The target was the Sm domain-containing protein of Stentor coeruleus.

Target sequence: MEELQGQLESLTISKDPEVQWLHQSVLGKNLKLILNDTREIIGKLQCVDHLANIVLLNASELFPSLTITRTLGNIIVPIKGVNKILLQA

Starting nanobody, numbered sequentially like the target: QVQLVESGGGSVQAGGSLRLSCAASGKTSSIASMGWFRQAPGKEREGVAALRTRSGSTYYADSVKGRFTVSLDNAKNTVYLQMNSLKPEDTALYYCAAEGAVLLSPLLVENYDYWGQGTQVTVSA

A model of the two together, with the target as the first chain:
């Protein structure tokens, strides 16, 4: 994964308010994503690329009903597959 | 942990205007999405307008685009729905809703945890 912070500013959908918020206020923080198919993923926001893909570091998938997590490592999630975004403490 | 109180409903003739208010109290700093929903008799509750409180992005149902405007007054923790060019089909009980998550589908009823009691809007022909 390339070093994206400077490139993110030049490559993002710069007028999309959700991408701007992620870039300006959420980079480097832990998120929970709830996907449209109900999967729950936690990870640290590294960047959002020019196709509005969310790049998470050290991500895990949560299975709350089974009380398990699955380590995913570093992943890319298209924003259009995301239903909800929660900041984690 | 969040309470929502709507006001501003009433009766108006077609072509008229109303402004609804929704005052939020409690743990309001945790709110990331707010919306207006409506339910006419015999129909399911449907999304009307919504906003994301941090980015200011707004979303509207096709049936109200160009006529309704949602806005937020952060100082008062109050969201507004300005309804212009009202039609009889806008007659409904209007609800305010709030959610702690940033919603990527903010007009869907099932995505909101906190709800007001509703305020009636009646538009006569």
């Amino acid at each position: 994964m390339e070093e994206l912070q400077g490139q993110l500013e030049s490559l993002t959908i710069s007028k999309d308010p959700e991408v701007q918020w992620l870039h300006q206020s959420v980079l480097g923080k832990n998120l929970k994503l709830i996907l449209n198919d109900t999967r729950e993923i936690i990870g640290k926001l590294q960047c959002v690329d020019h196709l509005a893909n969310i790049v998470l570091l050290n991500a895990s998938e949560l299975f709350p009903s089974l009380t398990i997590t699955r380590t995913l490592g570093n992943i890319i999630v298209p924003i259009k597959g995301v239903n909800k975004i929660l900041l984690q403490a | 942990q969040v309470q929502l109180v709507e006001s501003g409903g009433g009766s108006v003739q077609a072509g008229g205007s109303l402004r609804l208010s929704c005052a939020a109290s409690g743990k309001t700093s945790s709110i990331a999405s707010m919306g207006w929903f409506r339910q006419a008799p015999g129909k399911e509750r449907e999304g009307v307008a919504a906003l994301r409180t941090r980015s200011g992005s707004t979303y509207y149902a096709d049936s109200v685009k160009g006529r309704f405007t949602v806005s937020l007054d952060n100082a008062k923790n109050t969201v507004y729905l300005q309804m212009n060019s009202l039609k009889p089909e806008d007659t409904a009980l209007y609800y305010c809703a709030a959610e702690g998550a940033v919603l990527l589908s903010p007009l869907l009823v099932e995505n909101y945890d906190y709800w007001g009691q509703g305020t009636q809007v009646t538009v006569s022909a």

All structures were computed, and every outcome is a prediction from a modelled interface rather than a measurement.

The first round introduced Asn111Arg in the nanobody's CDR3, where the asparagine hydrogen-bonded to target Asn83 and packed against target Lys84. The mutation was expected to reduce affinity sharply, and the starting design remained the template, the best design so far. No reliable complex emerged; a long, positive side chain may be poorly suited to a position beside lysine.

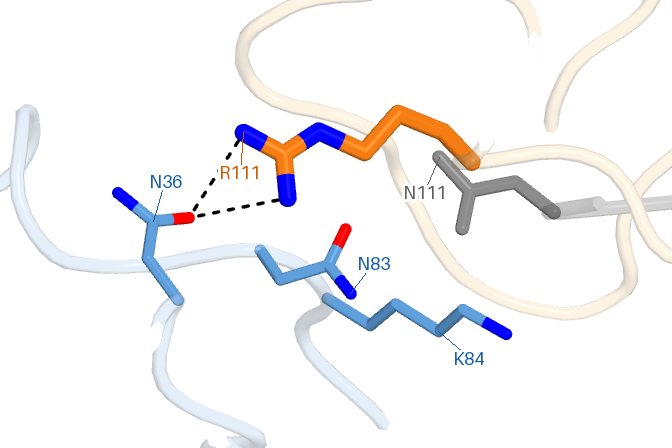
Asn111Arg near target Asn36, Asn83 and Lys84, with the old side chain gray, the new one orange and target residues blue. In every panel, a dashed line is a polar contact in that particular model; a bond that most other predictions lack is treated as absent in the text.

Round 2 combined Ser105Thr, at a CDR3 serine that only grazed target Asn83, with Asn111Gln. The pair was predicted to be harmful and was dropped. The binder could not be placed with confidence. Glutamine's extra methylene may have misplaced the amide, although the threonine could also have contributed.

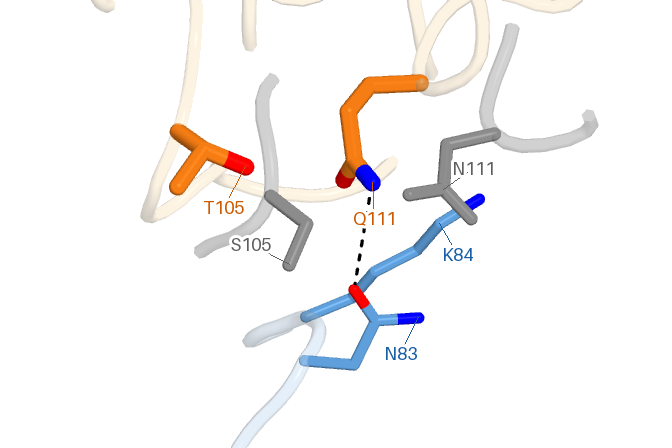
Asn111Gln and Ser105Thr beside target Asn83 and Lys84.

Ser105Asn and Asn111Tyr changed the same two neighbours of target Asn83 in round 3. The modelled interaction became much weaker, and neither was kept. The binding geometry was again uncertain, leaving their effects unresolved, but tyrosine would be a bulky substitute for a compact amide.

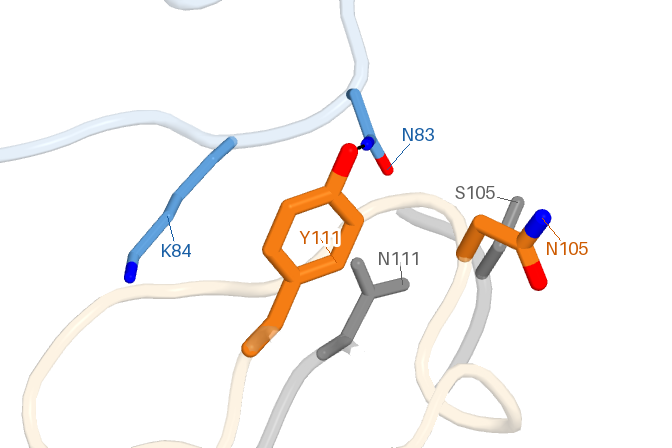
Asn111Tyr and Ser105Asn beside target Asn83 and Lys84.

Round 4 paired Asn111Gln with Leu104Ser. This CDR3 leucine lay against target Ile79, Val82, Asn83 and Ile85 and shared a backbone hydrogen bond with Asn83. A large reduction in affinity was expected, so the template stood. No dependable pose was found. Serine probably left the hydrophobic patch uncovered, compounding any cost of the glutamine.

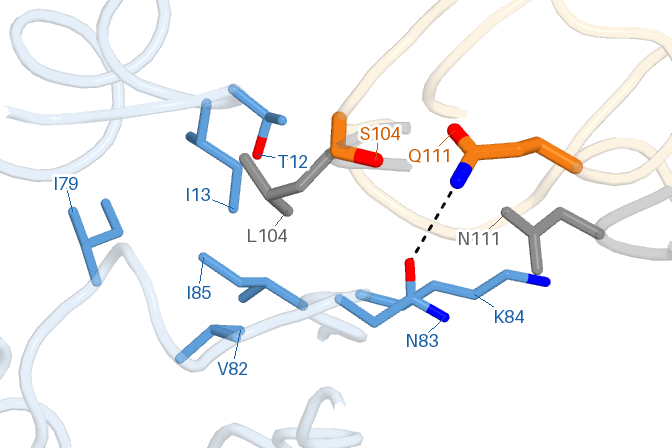
Leu104Ser and Asn111Gln with target Ile79, Val82, Asn83, Lys84 and Ile85.

In round 5, Arg54His replaced a CDR2 residue resting on target Trp21, while Glu99Asp shortened a CDR3 residue that scarcely reached target Lys84. Together they were expected to enhance affinity, and both entered the template. His54 retained the tryptophan contact and added a hydrogen bond to target Glu18, whereas Asp99 remained marginal. The imidazole's capacity for both packing and hydrogen bonding offered a plausible explanation, though neither mutation was tested alone.

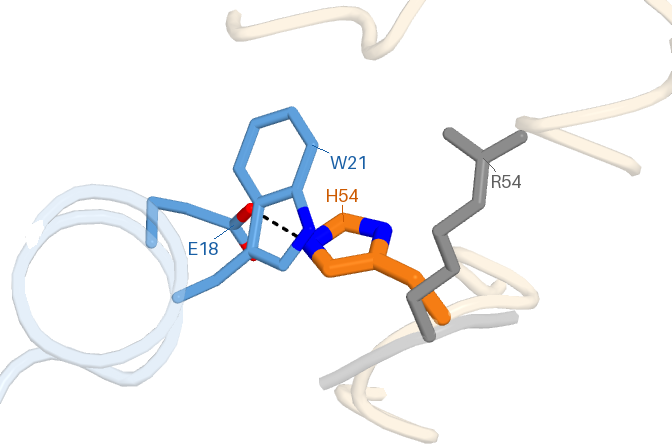
Arg54His with target Glu18 and Trp21.

Round 6 tested Val102Phe in CDR3, where valine packed on target Trp21 and formed a backbone hydrogen bond with target Ile85. The modelled interaction weakened, and valine stayed. Phenylalanine preserved both contacts and also packed against target Glu18 and Ile85, so lost contacts could not explain the result. A small, β-branched residue may simply fit better against the target strand.

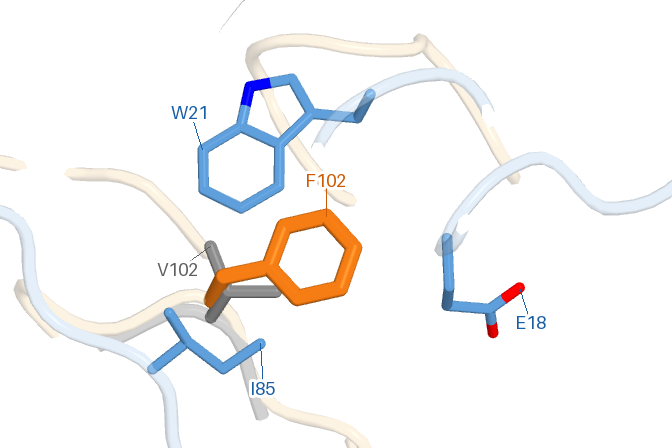
Val102Phe among target Glu18, Trp21 and Ile85.

Asn111Arg returned in round 7, on a template whose asparagine had a backbone hydrogen bond to target Lys84 alongside its original contacts. It was predicted to be very harmful and was discarded. The complex was once more poorly defined, suggesting that the mismatch persisted in the new background.

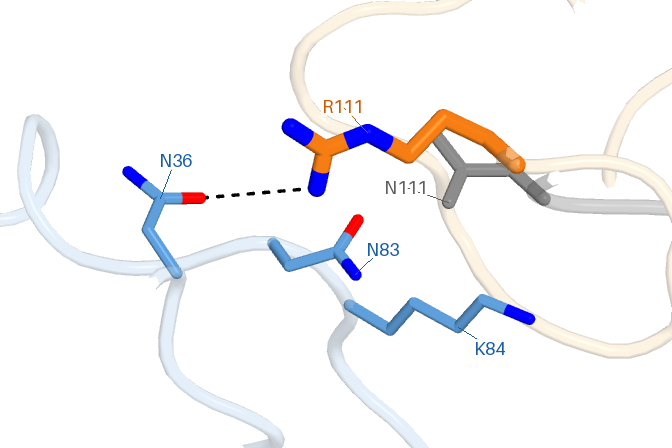
Asn111Arg near target Asn36, Asn83 and Lys84.

In round 8, Ala101Gly removed a CDR3 methyl group that lay against target Lys84 and Leu86. This was predicted to be harmless but offered no gain, and the template was unchanged. Glycine only brushed target residues 84 to 86, and binder Asn111 stopped packing on Lys84. Those contacts apparently contributed little.

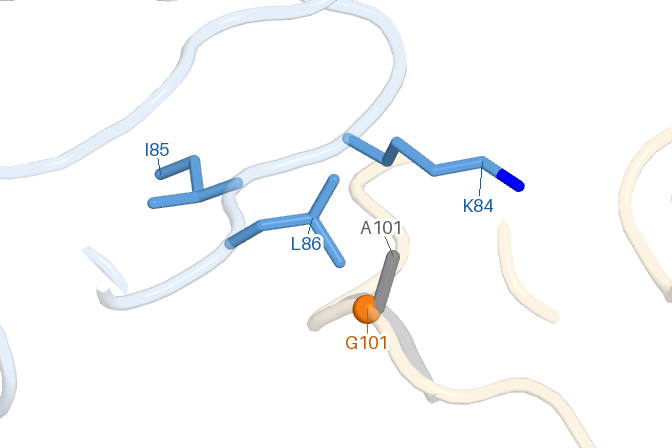
Ala101Gly beside target Lys84, Ile85 and Leu86.

Round 9 introduced Asn111Ser, shortening the residue that engaged target Asn83 and Lys84. The mutation was expected to reduce affinity and was not adopted. Serine kept the backbone bond to Lys84 but lost the packing and the hydrogen bond to Asn83. Since larger replacements had also fared poorly, asparagine's particular reach and polarity seemed important.

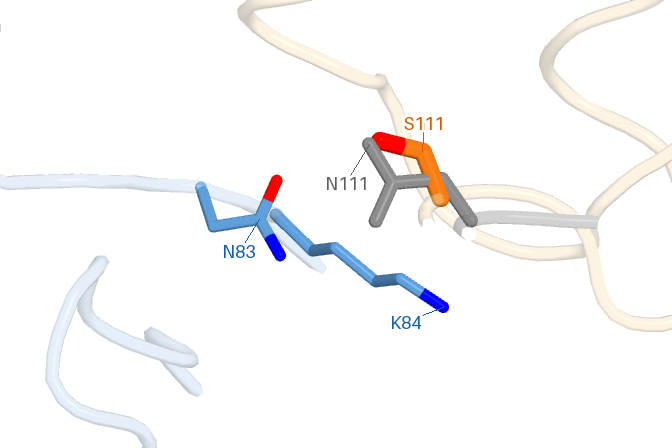
Asn111Ser beside target Asn83 and Lys84.

Ser105Tyr, in round 10, enlarged the serine that made only glancing contact with target Asn83. The modelled interaction grew stronger, and the variant became the template. Tyrosine packed on Asn83 and hydrogen-bonded to the backbone of target Lys80, while binder Ser57 gained a hydrogen bond to target Glu18. The long phenolic side chain probably bridged a gap that serine could not.

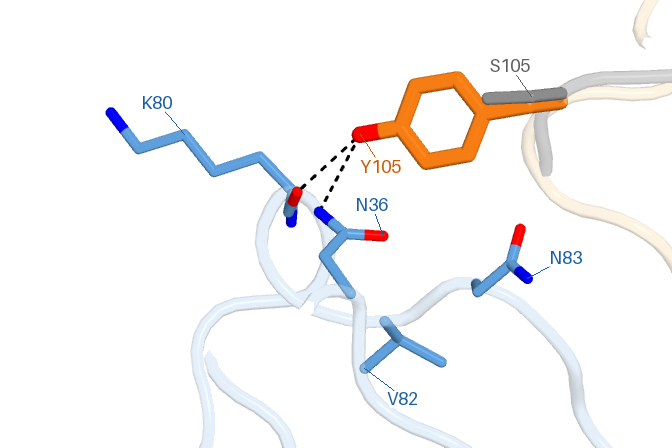
Ser105Tyr with target Asn36, Lys80, Val82 and Asn83.

Round 11 combined Leu104Phe, at the hydrophobic patch around target Ile79, with Tyr105Arg, at the residue bonded to target Lys80. The pair was predicted to be strongly harmful and was set aside. Phe104 kept most of the leucine's contacts, but Arg105 exchanged both tyrosine contacts for a hydrogen bond to target Asn36. That exchange, a poor fit of the phenyl ring, or both could have been responsible.

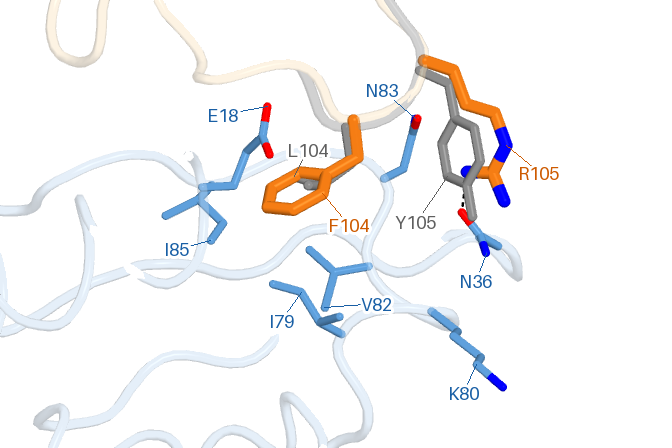
Leu104Phe and Tyr105Arg with target Asn36, Ile79, Lys80, Val82, Asn83 and Ile85.

Round 12 made Ser57Ile, at a CDR2 serine touching target Pro17 and bonded to Glu18, together with Val102Tyr, at the valine against target Trp21 and Ile85. Affinity was expected to fall, and neither mutation was retained. Isoleucine packed on Pro17 and Glu18 but lacked the hydroxyl for the bond. Tyr102 reproduced valine's contacts, although the earlier phenylalanine result suggested that its bulk might also be unfavourable.

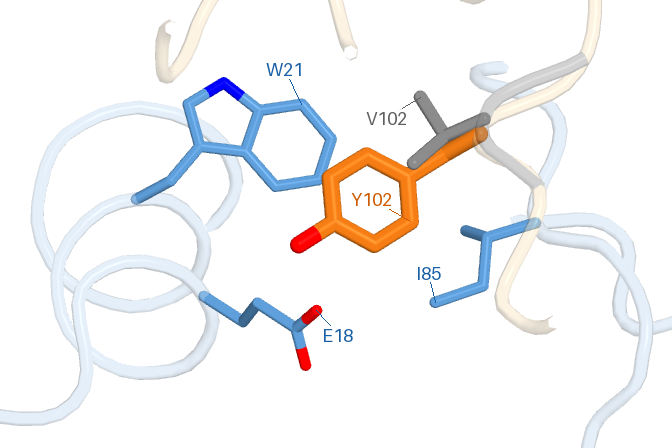
Val102Tyr among target Glu18, Trp21 and Ile85.

Leu103Tyr, in round 13, altered the CDR3 leucine lying against target Lys84. The modelled interaction became far weaker, so leucine was kept. Without a trustworthy pose the cause remained uncertain, but leucine may suit the aliphatic stem of lysine better than a rigid ring does.

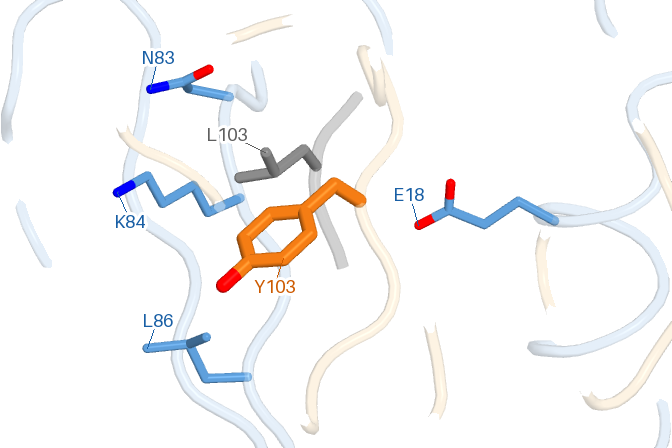
Leu103Tyr with target Glu18, Asn83, Lys84 and Leu86.

In round 14, Arg52Asn replaced a CDR2 arginine that packed against target Glu18 and formed a salt bridge with it. The mutation was predicted to be helpful and joined the template. Asparagine hydrogen-bonded to the same glutamate. The contacts alone did not explain the gain, though a short amide may be cheaper to immobilise and desolvate than a flexible, charged side chain.

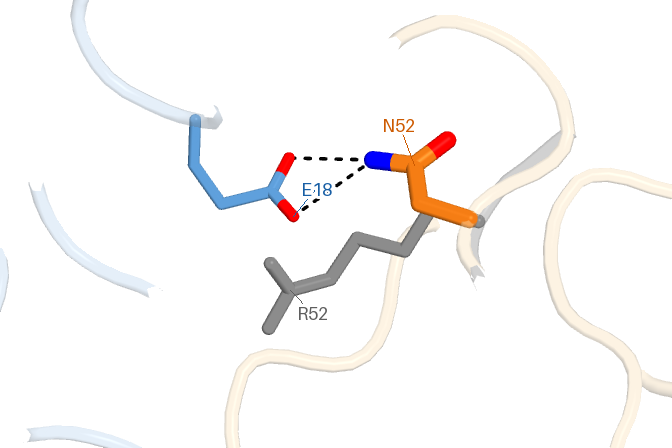
Arg52Asn beside target Glu18, with the old binder laid onto the new pose.

Round 15 joined Leu104Thr with Tyr105Phe, changing the residues that covered target Ile79 and Ile85 and bonded to target Lys80, respectively. They were expected to reduce affinity greatly and were not carried forward. Threonine hydrogen-bonded to the backbone of target Val82 and Asn83 but packed only on Val82. Phenylalanine touched target Asn36 and Asn83 without the Lys80 bond. Lost hydrophobic burial and the missing tyrosine hydroxyl were both plausible causes.

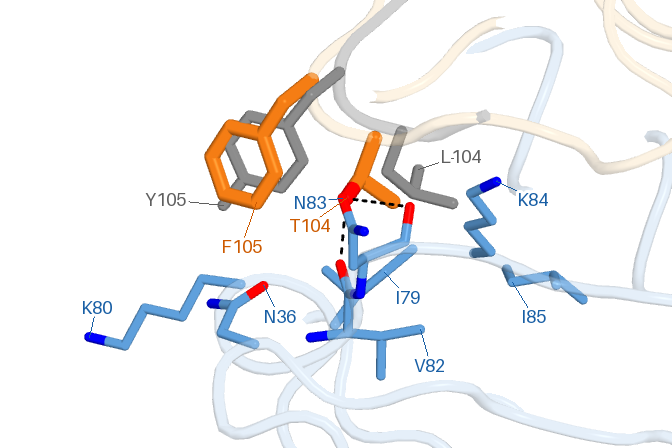
Leu104Thr and Tyr105Phe with target Asn36, Ile79, Lys80, Val82, Asn83 and Ile85.

Ser57Met and Leu104Arg followed in round 16, again changing the serine beside target Pro17 and Glu18 and the leucine on the hydrophobic patch. The modelled interaction weakened, leaving the template in place. Arg104 formed salt bridges with target Asp16 and Glu18 but lost contact with Ile85, and binder Val102 now touched Glu18. Met57 kept only the Pro17 contact. The new ion pairs apparently did not offset the lost packing and serine hydrogen bond.

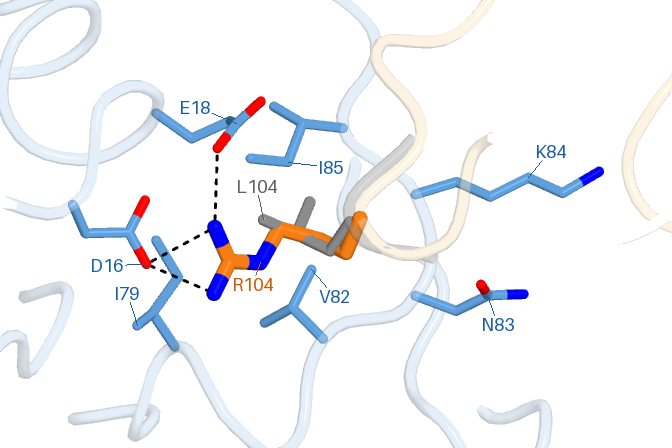
Leu104Arg with target Asp16, Glu18, Ile79, Val82, Asn83 and Ile85.

Round 17 combined Tyr59Pro, at a CDR2 tyrosine hydrogen-bonded to target Glu18, with Ala101Gly, beside target Lys84 and Leu86. The pair was expected to enhance affinity, and both were adopted. Pro59 made no lasting target contact and Gly101 only faint ones, while binder Ser55 came to pack on Glu18. The binder also lost the bond from Ser57 to Glu18, the packing of Tyr105 on target Asn83 and the backbone bond from Asn111 to Lys84. These changes did not account for the gain. Glycine's earlier neutrality hinted that proline had repositioned CDR2, but proline was never tested alone.

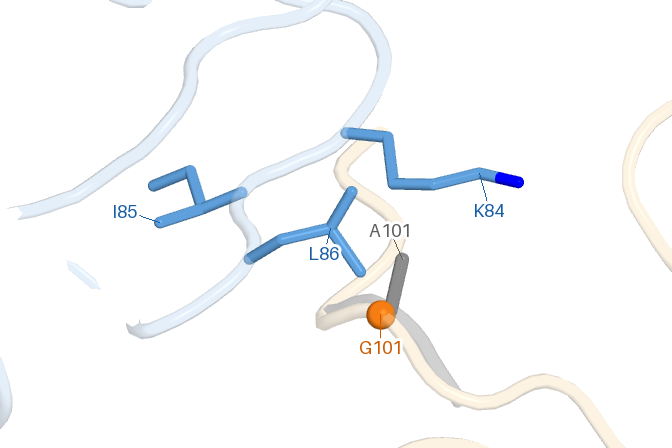
Ala101Gly beside target Lys84, Ile85 and Leu86.

In round 18, Ser55Lys replaced a CDR2 serine that touched target Pro17 and hydrogen-bonded to Glu18, and Gly101Met enlarged the residue skimming target Lys84 to Leu86. The combination was predicted to be highly harmful and was dropped. No convincing complex was obtained. Either long side chain may have crowded the interface, despite the opposite charges of lysine and glutamate.

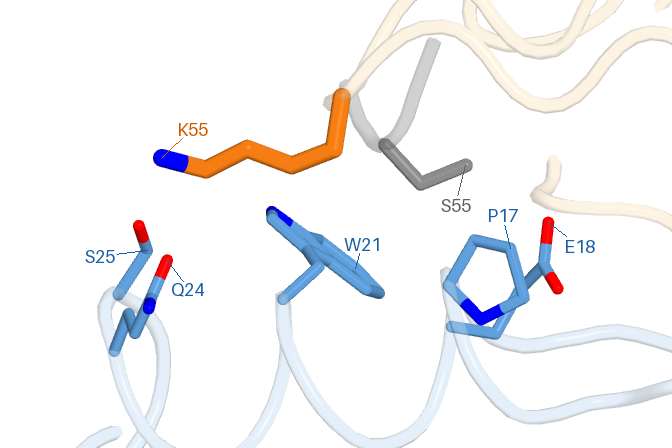
Ser55Lys near target Pro17, Glu18 and Trp21, with the variant laid onto the earlier design's pose.

Round 19 introduced Gly101Trp and Leu103Trp at two positions bordering target Lys84. The modelled interaction was much weaker, and the template was retained. The pose was unreliable, but two indole rings probably exceeded the space along the strand, consistent with the result for Leu103Tyr.

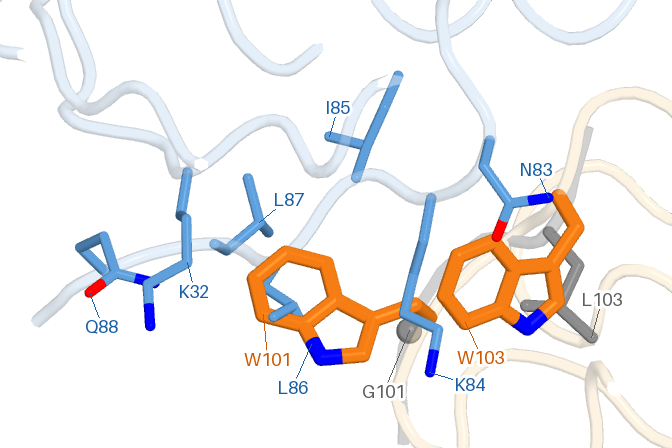
Leu103Trp and Gly101Trp along target Asn83 to Gln88, with the variant laid onto the earlier design's pose.

The best design was therefore that of round 17, carrying Arg52Asn, Arg54His, Tyr59Pro, Glu99Asp, Ala101Gly and Ser105Tyr. Its interface was modelled with confidence, and its predicted affinity was far greater than that of the starting nanobody.

Final sequence: QVQLVESGGGSVQAGGSLRLSCAASGKTSSIASMGWFRQAPGKEREGVAALNTHSGSTPYADSVKGRFTVSLDNAKNTVYLQMNSLKPEDTALYYCAADGGVLLYPLLVENYDYWGQGTQVTVSA

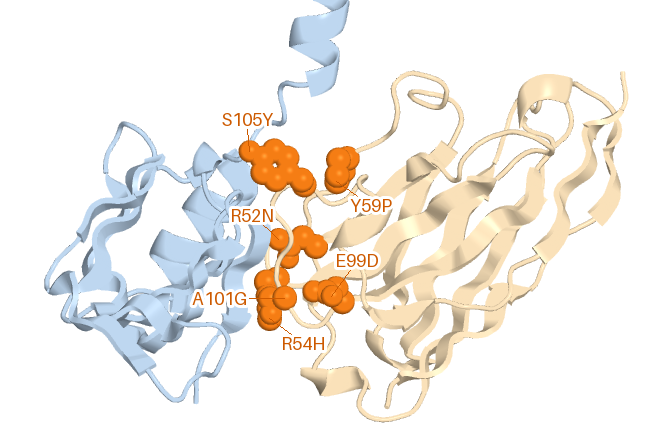
The final complex, with the target pale blue, the binder pale orange and side chains differing from the start as orange spheres.

Overall, the predictions favoured a CDR3 paired with the target strand through backbone bonds from Val102 to target Ile85 and from Leu104 to target Asn83. Medium-sized aliphatic side chains suited this stretch: Val102 against target Trp21, Leu103 against Lys84, and Leu104 over Ile79, Val82 and Ile85, although position 104 was only varied in pairs. Around this core, the models preferred a small residue at binder position 101, tyrosine at 105 to reach the target Lys80 backbone, and asparagine at 111 to bond with target Asn83. Binder Asp99 also formed a salt bridge with target Lys84 in the final model.

In CDR2, the predictions favoured compact polar residues facing the target's helix, with Asn52 and Ser55 bonding to Glu18, His54 resting on Trp21 and Ser57 on Pro17. They argued against bulky side chains at binder positions 101 to 103, against the tested replacements for Leu104 and Asn111, and against assuming that an additional contact or salt bridge would improve a design.